A minibinder against a DUF4304 domain-containing protein

The target was a DUF4304 domain-containing protein from Mycobacteriales. Its site consisted mainly of a loop rich in tyrosine and arginine, together with the start of a nearby helix.

Target sequence: MAPLTDEHLRRLAEIAEVDREGFFSRNPHLEVYRDRILLTALCQGAALHFVNGINGVKDLDVYTFYAEDPAVTYPYRRPRGLADFGESELGRHPDDHEYVGRRVDLLGRALKVAPSADPVAVVRNYLREGRTATARALAEKAVVAIDPGPRFGQIVWPVL

Starting binder, a helical design of 63 residues: QRLELYEAIQAFYQYVDENPDIPPHELQDMQNDLRRKARAIGSPAIIQYVEEELAEAERELRR

Predicted complex (target, then binder):
């Protein structure tokens, strides 16, 4: 199986951007969240593989973290395979021998922080505090920033 | 009624995420409330939809 590369991460960032555009187009009352994006990151097992090379890449879990708007609630986004990363890029799926692609789960969470906050520090604190089921699940593995550009490839979690 | 049910399911997902240590009794009460709303609409497809959403939420608690 080929390792996850920077090119793969850039493609995931592009897939996430397309997903966000579609999401906001279908939900115009959420338009304010276009300006509240803190960080987009590859999370969970695929992120852990990127960090330390552990065997097998299953689904590709991509989270966008937003700064919560005081007037407009960001809805919970369920983990769903909204895109397919393609069959030849990452080899066969370790849990489904007949599936040669990778599902991309495109998720979103709003955090109770100001939009000007340092996004890496904010996400690290969110994971450290472990006050949500999402934070606890992500903290068990890894988080690798893929957007915005200045943060690309930064290992947000684990710290150091 | 369908819109109200959808909104209740989204609120349920949010609440469960924000309360990872939710007592099983409280979780079950919330699930039963959603089932009750689905039964009041009376559509077998909607009842099945709620069961699928409840199963998904439980999987997320275990992620």
């Amino acid at each position: 199986m080929a390792p996850l590369t920077d090119e793969h991460l850039r493609r995931l960032a592009e897939i996430a951007e397309v997903d966000r555009e579609g999401f906001f187009s279908r939900n115009p009352h959420l338009e304010v969240y276009r300006d509240r994006i803190l960080l987009t990151a590859l999370c969970q097992g695929a992120a852990l593989h990127f960090v330390n090379g552990i065997n097998g890449v299953k689904d590709l879990d991509v989270y966008t973290f937003y700064a919560e708007d005081p007037a407009v609630t960001y809805p919970y986004r369920r983990p769903r395979g909204l895109a397919d990363f393609g069959e030849s890029e990452l080899g066969r799926h370790p849990d489904d021998h007949e599936y040669v692609g990778r599902r991309v789960d495109l998720l979103g969470r709003a955090l109770k922080v100001a939009p000007s906050a340092d996004p890496v520090a904010v996400v690290r604190n969110y994971l450290r505090e472990g006050r949500t089921a999402t934070a606890r699940a992500l903290a068990e593995k890894a988080v690798v920033a893929i957007d915005p550009g200045p943060r690309f490839g930064q290992i947000v979690w684990p710290v150091l | 009624q369908r819109l109200e049910l959808y909104e209740a399911i989204q609120a349920f997902y949010q609440y469960v995420d924000e309360n990872p240590d939710i007592p099983p009794h409280e979780l079950q009460d919330m699930q039963n409330d959603l089932r009750r709303k689905a039964r009041a609409i009376g559509s077998p497809a909607i009842i099945q939809y709620v069961e699928e959403e409840l199963a998904e939420a439980e999987r997320e608690l275990r992620r």

Every structure and every effect on binding described here was predicted by computation, and none was measured.

In the starting model, the binder's first helix laid Tyr13 against target Tyr76 and Arg78. Binder Asp17 also rested on that tyrosine, made a main-chain hydrogen bond with target Ala133, and hydrogen-bonded to the backbone and side chain of target Thr134. In the binder loop that followed, Pro20 sat against target Arg131, Thr132, Ala133 and Arg136, while Asp21 formed a salt bridge with the last of these. From the binder's third helix, Glu53 paired with target Arg78, and Glu60 hydrogen-bonded to target Tyr76 and leaned on Pro79. The binder's terminal Arg63 paired with target Asp61. This design was the first baseline, meaning the best design so far, from which each candidate was made and against which it was judged.

D17F+P20S gave a much lower predicted affinity. The binder could no longer be placed reliably, so any explanation rests on the old contacts. Phenylalanine cannot supply the side-chain hydrogen bonding of binder Asp17 to target Thr134, and serine lacks the ring that binder Pro20 set against the start of the target helix.

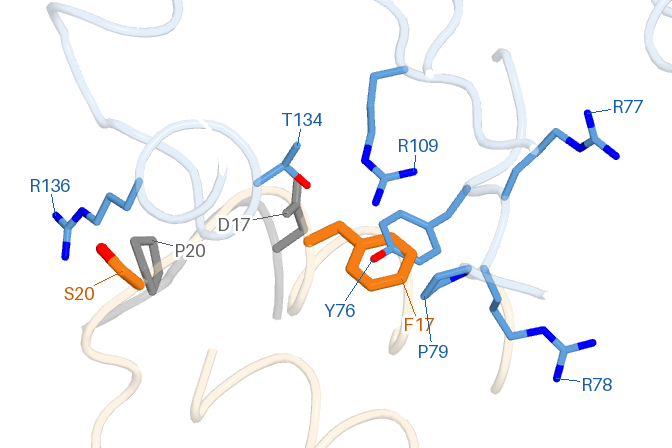
D17F+P20S laid onto the baseline pose, with old side chains in gray, new ones in orange and target residues, including Tyr76, Thr134 and Arg136, in blue. Dashes in these pictures mark polar contacts in a single prediction; the text goes by what most predictions agree on, which may be fewer bonds.

With E53H+E56K, predicted affinity was lower, and the docking became uncertain. Binder Glu53 had paired with target Arg78, whereas binder Glu56 had only grazed target Pro79. Removing two acids and adding a lysine probably made the third helix a poorer match for this arginine-rich loop.

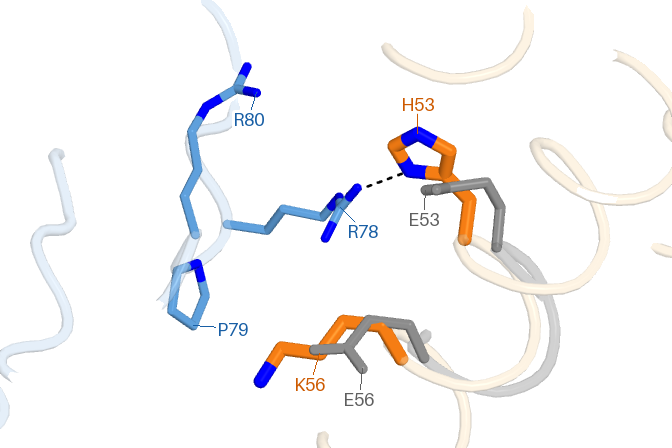
E53H+E56K beside target Arg78, Pro79 and Arg80.

Predicted affinity fell sharply for D17W+D21E, which yielded no dependable complex. Glutamate kept the charge that binder Asp21 had offered target Arg136, so the likelier cause was the bulky indole replacing a small hydrogen-bonding group at target Thr134.

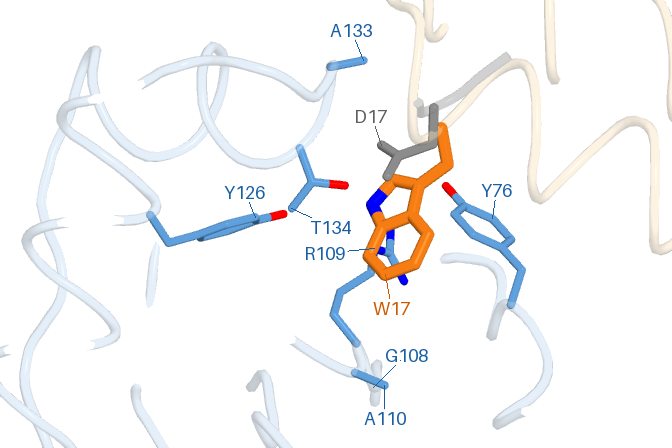
D17W on the baseline pose, among target Tyr76, Arg109, Ala133 and Thr134.

Q10D+P44E left predicted affinity about the same. Binder Gln10, in the first helix, had only brushed target Tyr76; the aspartate lay against target Pro75 and Tyr76 and hydrogen-bonded to the backbone of Tyr76 and Arg77. Binder position 44 made no lasting contact either way. Meanwhile binder Pro20 lost target Arg131, and binder Arg63 lost its salt bridge, which may have offset the gains. Neither substitution was kept.

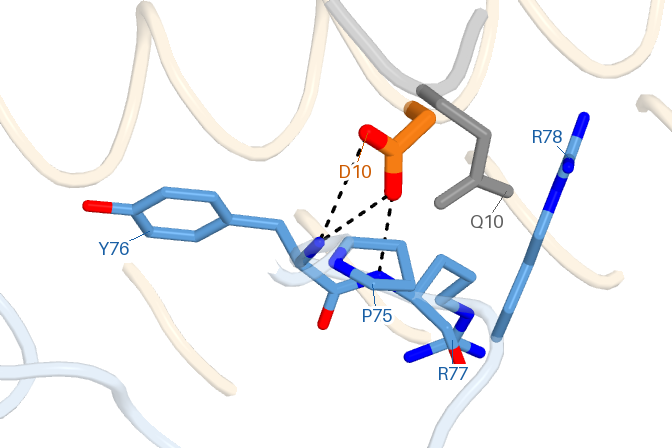
Q10D with target Pro75, Tyr76, Arg77 and Arg78.

The candidate Y13H+E53L had a far lower predicted affinity and no well-defined placement. Both original side chains had engaged target Arg78. Histidine offers less packing surface than tyrosine, and leucine cannot form a salt bridge, so the hold on that arginine was plausibly weakened from both helices.

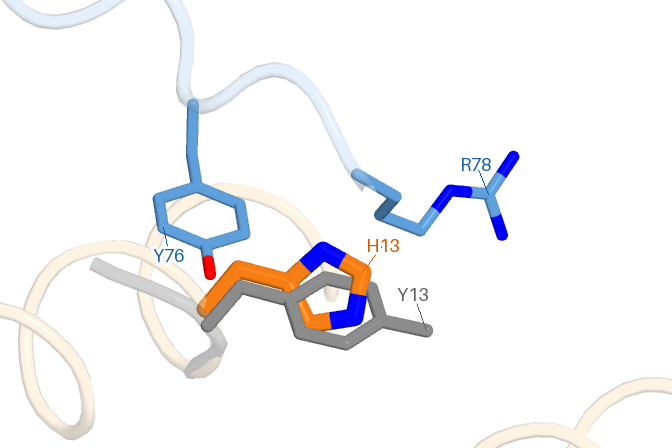
Y13H superimposed on the baseline pose, with target Tyr76 and Arg78.

For E53G+E60D, predicted affinity was much lower, and the complex was unresolved. Glycine removed the carboxylate facing target Arg78 and tends to destabilize helices. The shorter aspartate may also have failed to reach target Tyr76 as binder Glu60 had.

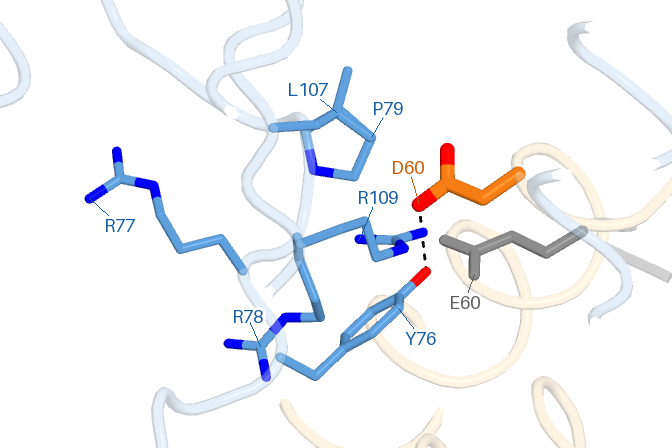
E60D near target Tyr76, Arg78 and Pro79.

Y13W+E18R lowered predicted affinity greatly, leaving no trustworthy structure. Binder Glu18, in the first helix, had lain at the fringe of target Lys112, Arg131 and Thr132, where an arginine could meet repulsion. This pair alone could not separate that effect from the larger ring facing target Tyr76 and Arg78.

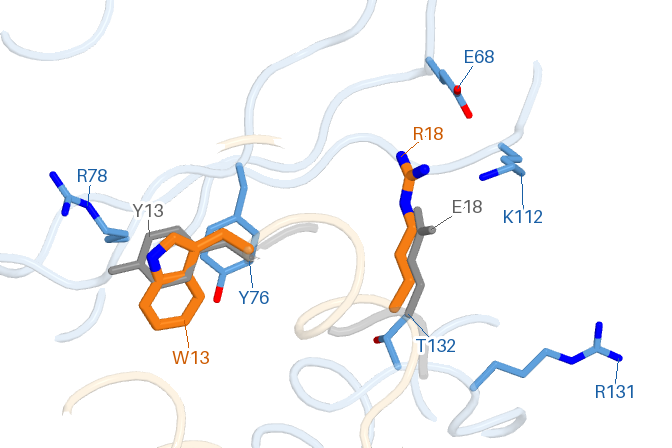
Y13W+E18R on the baseline pose, with target Tyr76, Arg78, Lys112 and Arg131.

D17T+E53Q came out far lower in predicted affinity, with no settled binding mode. Both new side chains were polar, but neither kept the carboxylate that had met target Thr134 or Arg78. Polarity alone was apparently insufficient at one or both positions.

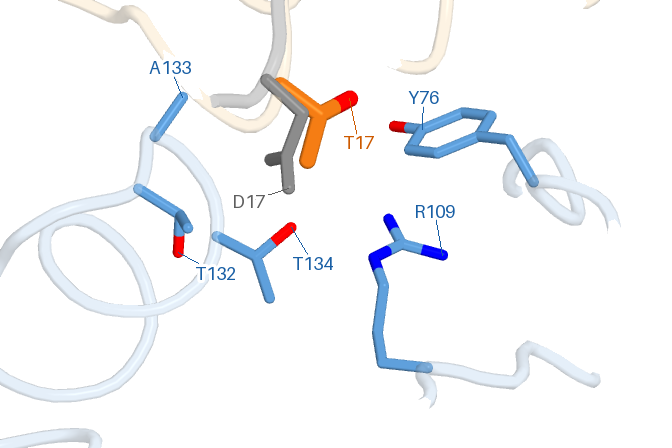
D17T overlaid on the baseline pose, beside target Tyr76, Ala133 and Thr134.

Predicted affinity was essentially unchanged by E18S+E56F. Binder Ser18 only skimmed target Arg131, while binder Phe56, replacing a marginal glutamate, lay against target Arg78 and Leu107. The binder shifted, and its Glu53 gained a hydrogen bond to target Tyr76. Against that, binder Arg59 came close to the like charge of target Arg78, binder Asp17 and Pro20 lost their packing with target Tyr76 and Arg131 respectively, and the terminal salt bridge disappeared. The changes seemed to cancel, and the starting design remained the baseline.

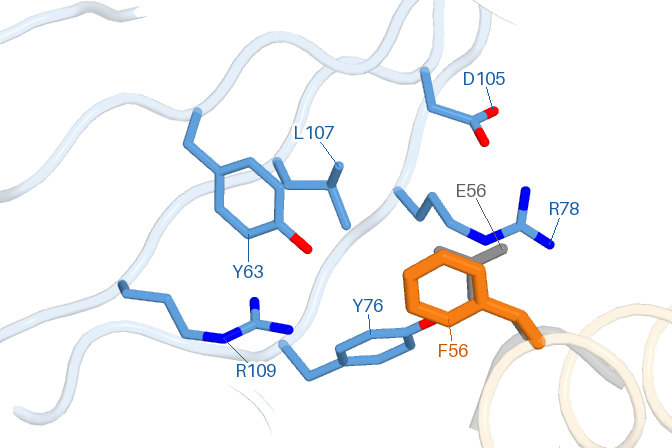
E56F with the old binder laid onto the new pose, near target Tyr76, Arg78 and Leu107.

D17Q+A45P produced a large drop in predicted affinity, and the binder's position became doubtful. Glutamine is longer than aspartate and neutral, probably a poor fit at target Thr134. Binder Ala45 had no persistent target contact, but a proline there could have altered the third helix.

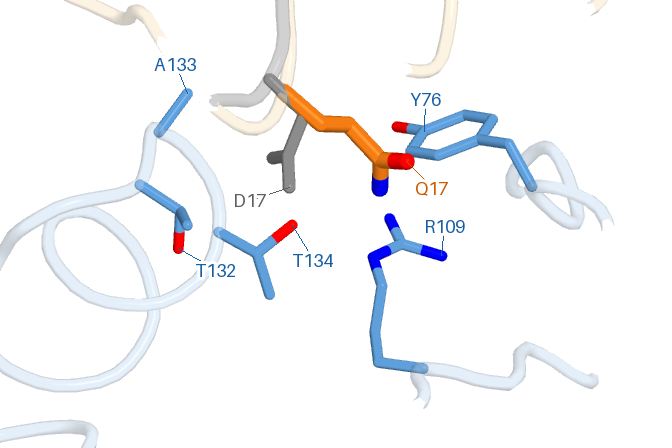
D17Q on the baseline pose, with target Thr132, Ala133 and Thr134.

With E53I+E60T, predicted affinity was much lower and no convincing complex emerged. The substitutions removed the acids that had bonded to target Arg78 and Tyr76. Both also introduced beta-branched side chains, which helices accommodate less readily.

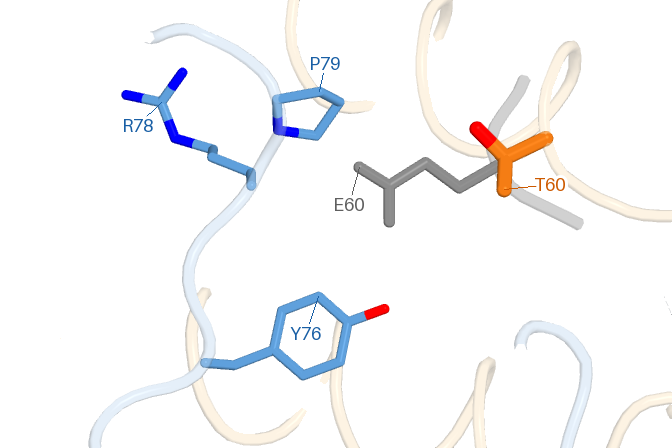
E60T alongside target Tyr76, Arg78 and Pro79.

Q10L+Y49Q had a lower predicted affinity and an uncertain placement. Binder Gln10 had made only glancing contact with target Tyr76, and binder Tyr49, in the third helix, had no stable target contact, so the contacts did not explain this result.

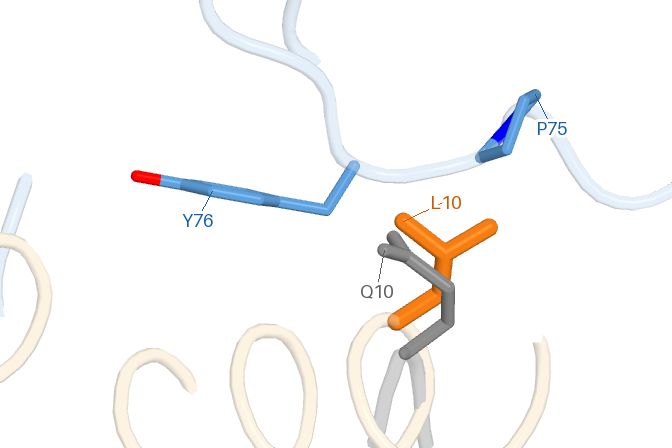
Q10L next to target Pro75 and Tyr76.

Y13W+Q14M gave a higher predicted affinity. Binder Trp13 kept the tyrosine's contacts with target Tyr76 and Arg78, offering a broader ring of the kind that suits aromatic and guanidinium groups. Binder Gln14 had scarcely reached target Tyr74 and Tyr76, whereas the flexible, nonpolar methionine settled against target Thr73, Pro75 and Tyr76. Better packing around this loop presumably outweighed the loss of the binder Arg63 salt bridge, although neither substitution was tested alone. Both were carried into the new baseline.

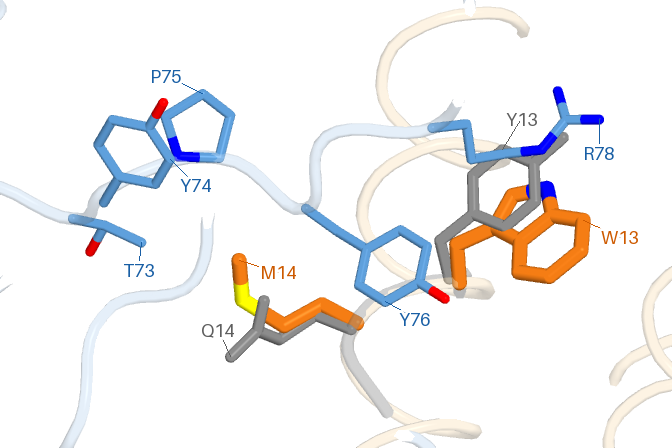
Y13W+Q14M with target Thr73, Tyr74, Pro75, Tyr76 and Arg78.

Against that baseline, W13L+P20Y was far lower in predicted affinity and could not be docked with confidence. Leucine removed the aromatic face presented to target Tyr76 and Arg78. Tyrosine put a large side chain where the compact proline had met target residues Arg131 to Ala133 and Arg136. Either could have been responsible.

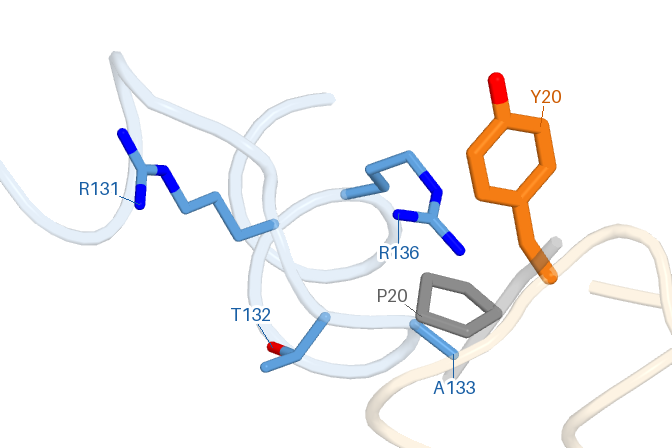
P20Y beside target Arg131, Thr132, Ala133 and Arg136.

Predicted affinity went down with Q10N+W13F. Binder Gln10 rested on target Tyr76 in this baseline; asparagine kept that contact, added target Pro75 and hydrogen-bonded to the Tyr76 backbone. Binder Glu60 also gained a salt bridge with target Arg78. However, binder Phe13 touched only target Tyr76, where tryptophan had covered Arg78 as well, suggesting that the larger ring was worth more than the added polar bonds.

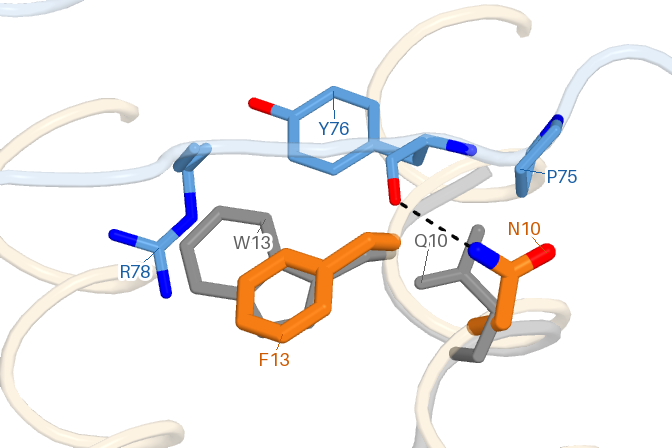
Q10N+W13F with target Pro75, Tyr76 and Arg78.

D17E+R63N brought predicted affinity down steeply, with no reliable arrangement of the two chains. Binder Arg63 had by then been only loosely near target Ala137 and Glu140, making position 17 the stronger suspect. Since glutamate preserves the charge, the fit at target Thr134 probably depended on aspartate's length too.

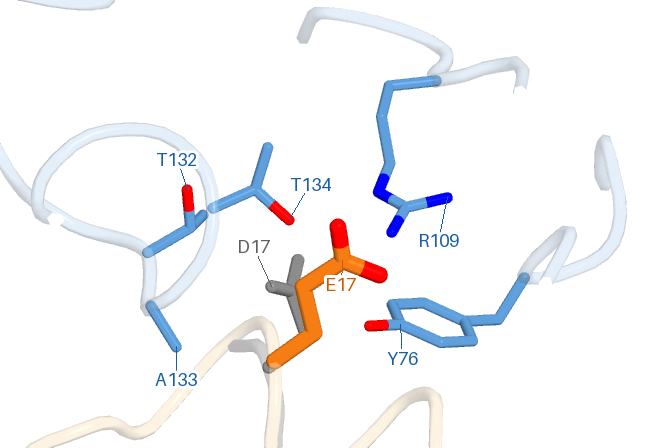
D17E placed on the baseline pose, near target Tyr76, Ala133 and Thr134.

For E18R+R63A, predicted affinity was far lower and the complex poorly defined. Both original residues had been peripheral. E18R had now accompanied a large loss with two different partners, consistent with positive charge being unwelcome near target Lys112 and Arg131.

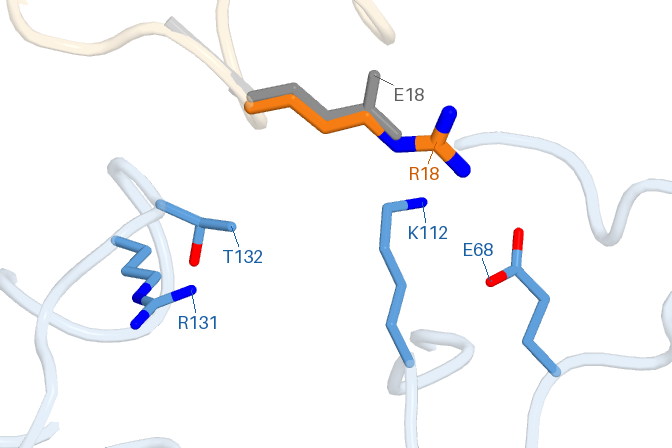
E18R on the baseline pose, with target Glu68, Lys112, Arg131 and Thr132.

With E56A+E60L, predicted affinity was much higher. Binder Ala56 only grazed target Arg78, as the glutamate had. Binder Glu60 had held no steady contact in this baseline, whereas leucine nestled against target Ala133. Binder Arg62 gained packing and a salt bridge with target Glu140, while binder Met14 lost target Pro75. Exchanging two largely idle acids for nonpolar, helix-favoring residues may have helped this end of the binder sit against the target helix. Their separate shares were unknown, and both were kept.

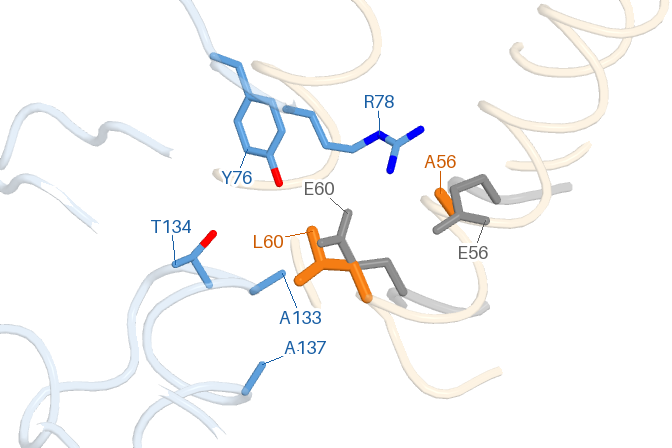
E56A+E60L with target Tyr76, Arg78, Ala133, Thr134 and Ala137.

Q10R+Y49R, made on that new baseline, had a much lower predicted affinity and no credible docking. Binder Gln10 had lain against target Pro75 and Tyr76, and binder Tyr49 had just reached target Arg80. The added arginines were plausibly repelled by this already basic loop.

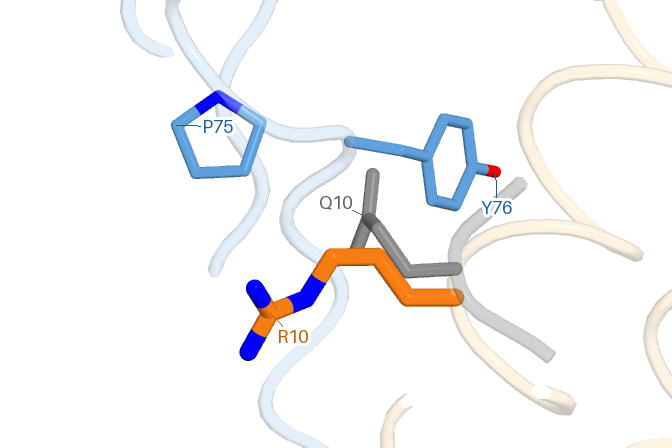
Q10R beside target Pro75 and Tyr76.

The best design overall carried Y13W+Q14M+E56A+E60L. Its predicted affinity was far higher than that of the start, and its interface was modelled with confidence.

Final sequence: QRLELYEAIQAFWMYVDENPDIPPHELQDMQNDLRRKARAIGSPAIIQYVEEELAAAERLLRR

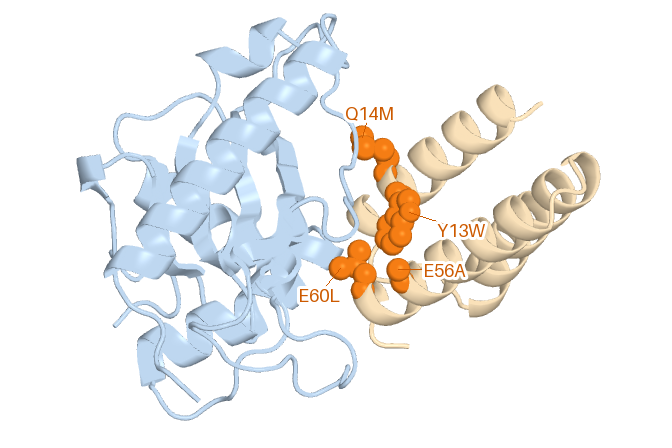
The whole final complex, with the target in pale blue, the binder in pale orange and the side chains that differ from the start as orange spheres.

Because substitutions always came in pairs, the preferences of single positions are inferences. At the start of the target helix, the predictions favored binder Asp17, short and acidic, bonded to target Ala133 and Thr134; every candidate that replaced it, even with glutamate, fared far worse. Beside it, the binder retained a compact Pro20 and an acidic Asp21 facing target Arg136. At the target loop, they favored a broad aromatic at binder position 13 spanning target Tyr76 and Arg78, accompanied by a nonpolar Met14, and an acid at binder position 53, which finally paired with target Arg78 and Arg80. Binder position 10 accommodated glutamine or aspartate. Toward the binder's end, they favored a small Ala56 together with a hydrophobic Leu60 on target Ala133, with binder Arg62 reaching target Glu140.

The predictions argued against replacing binder Asp17, Pro20 or Glu53, shrinking the ring at binder position 13, or adding positive charge at binder positions 10, 18, 49 or 56, near the target's basic loops.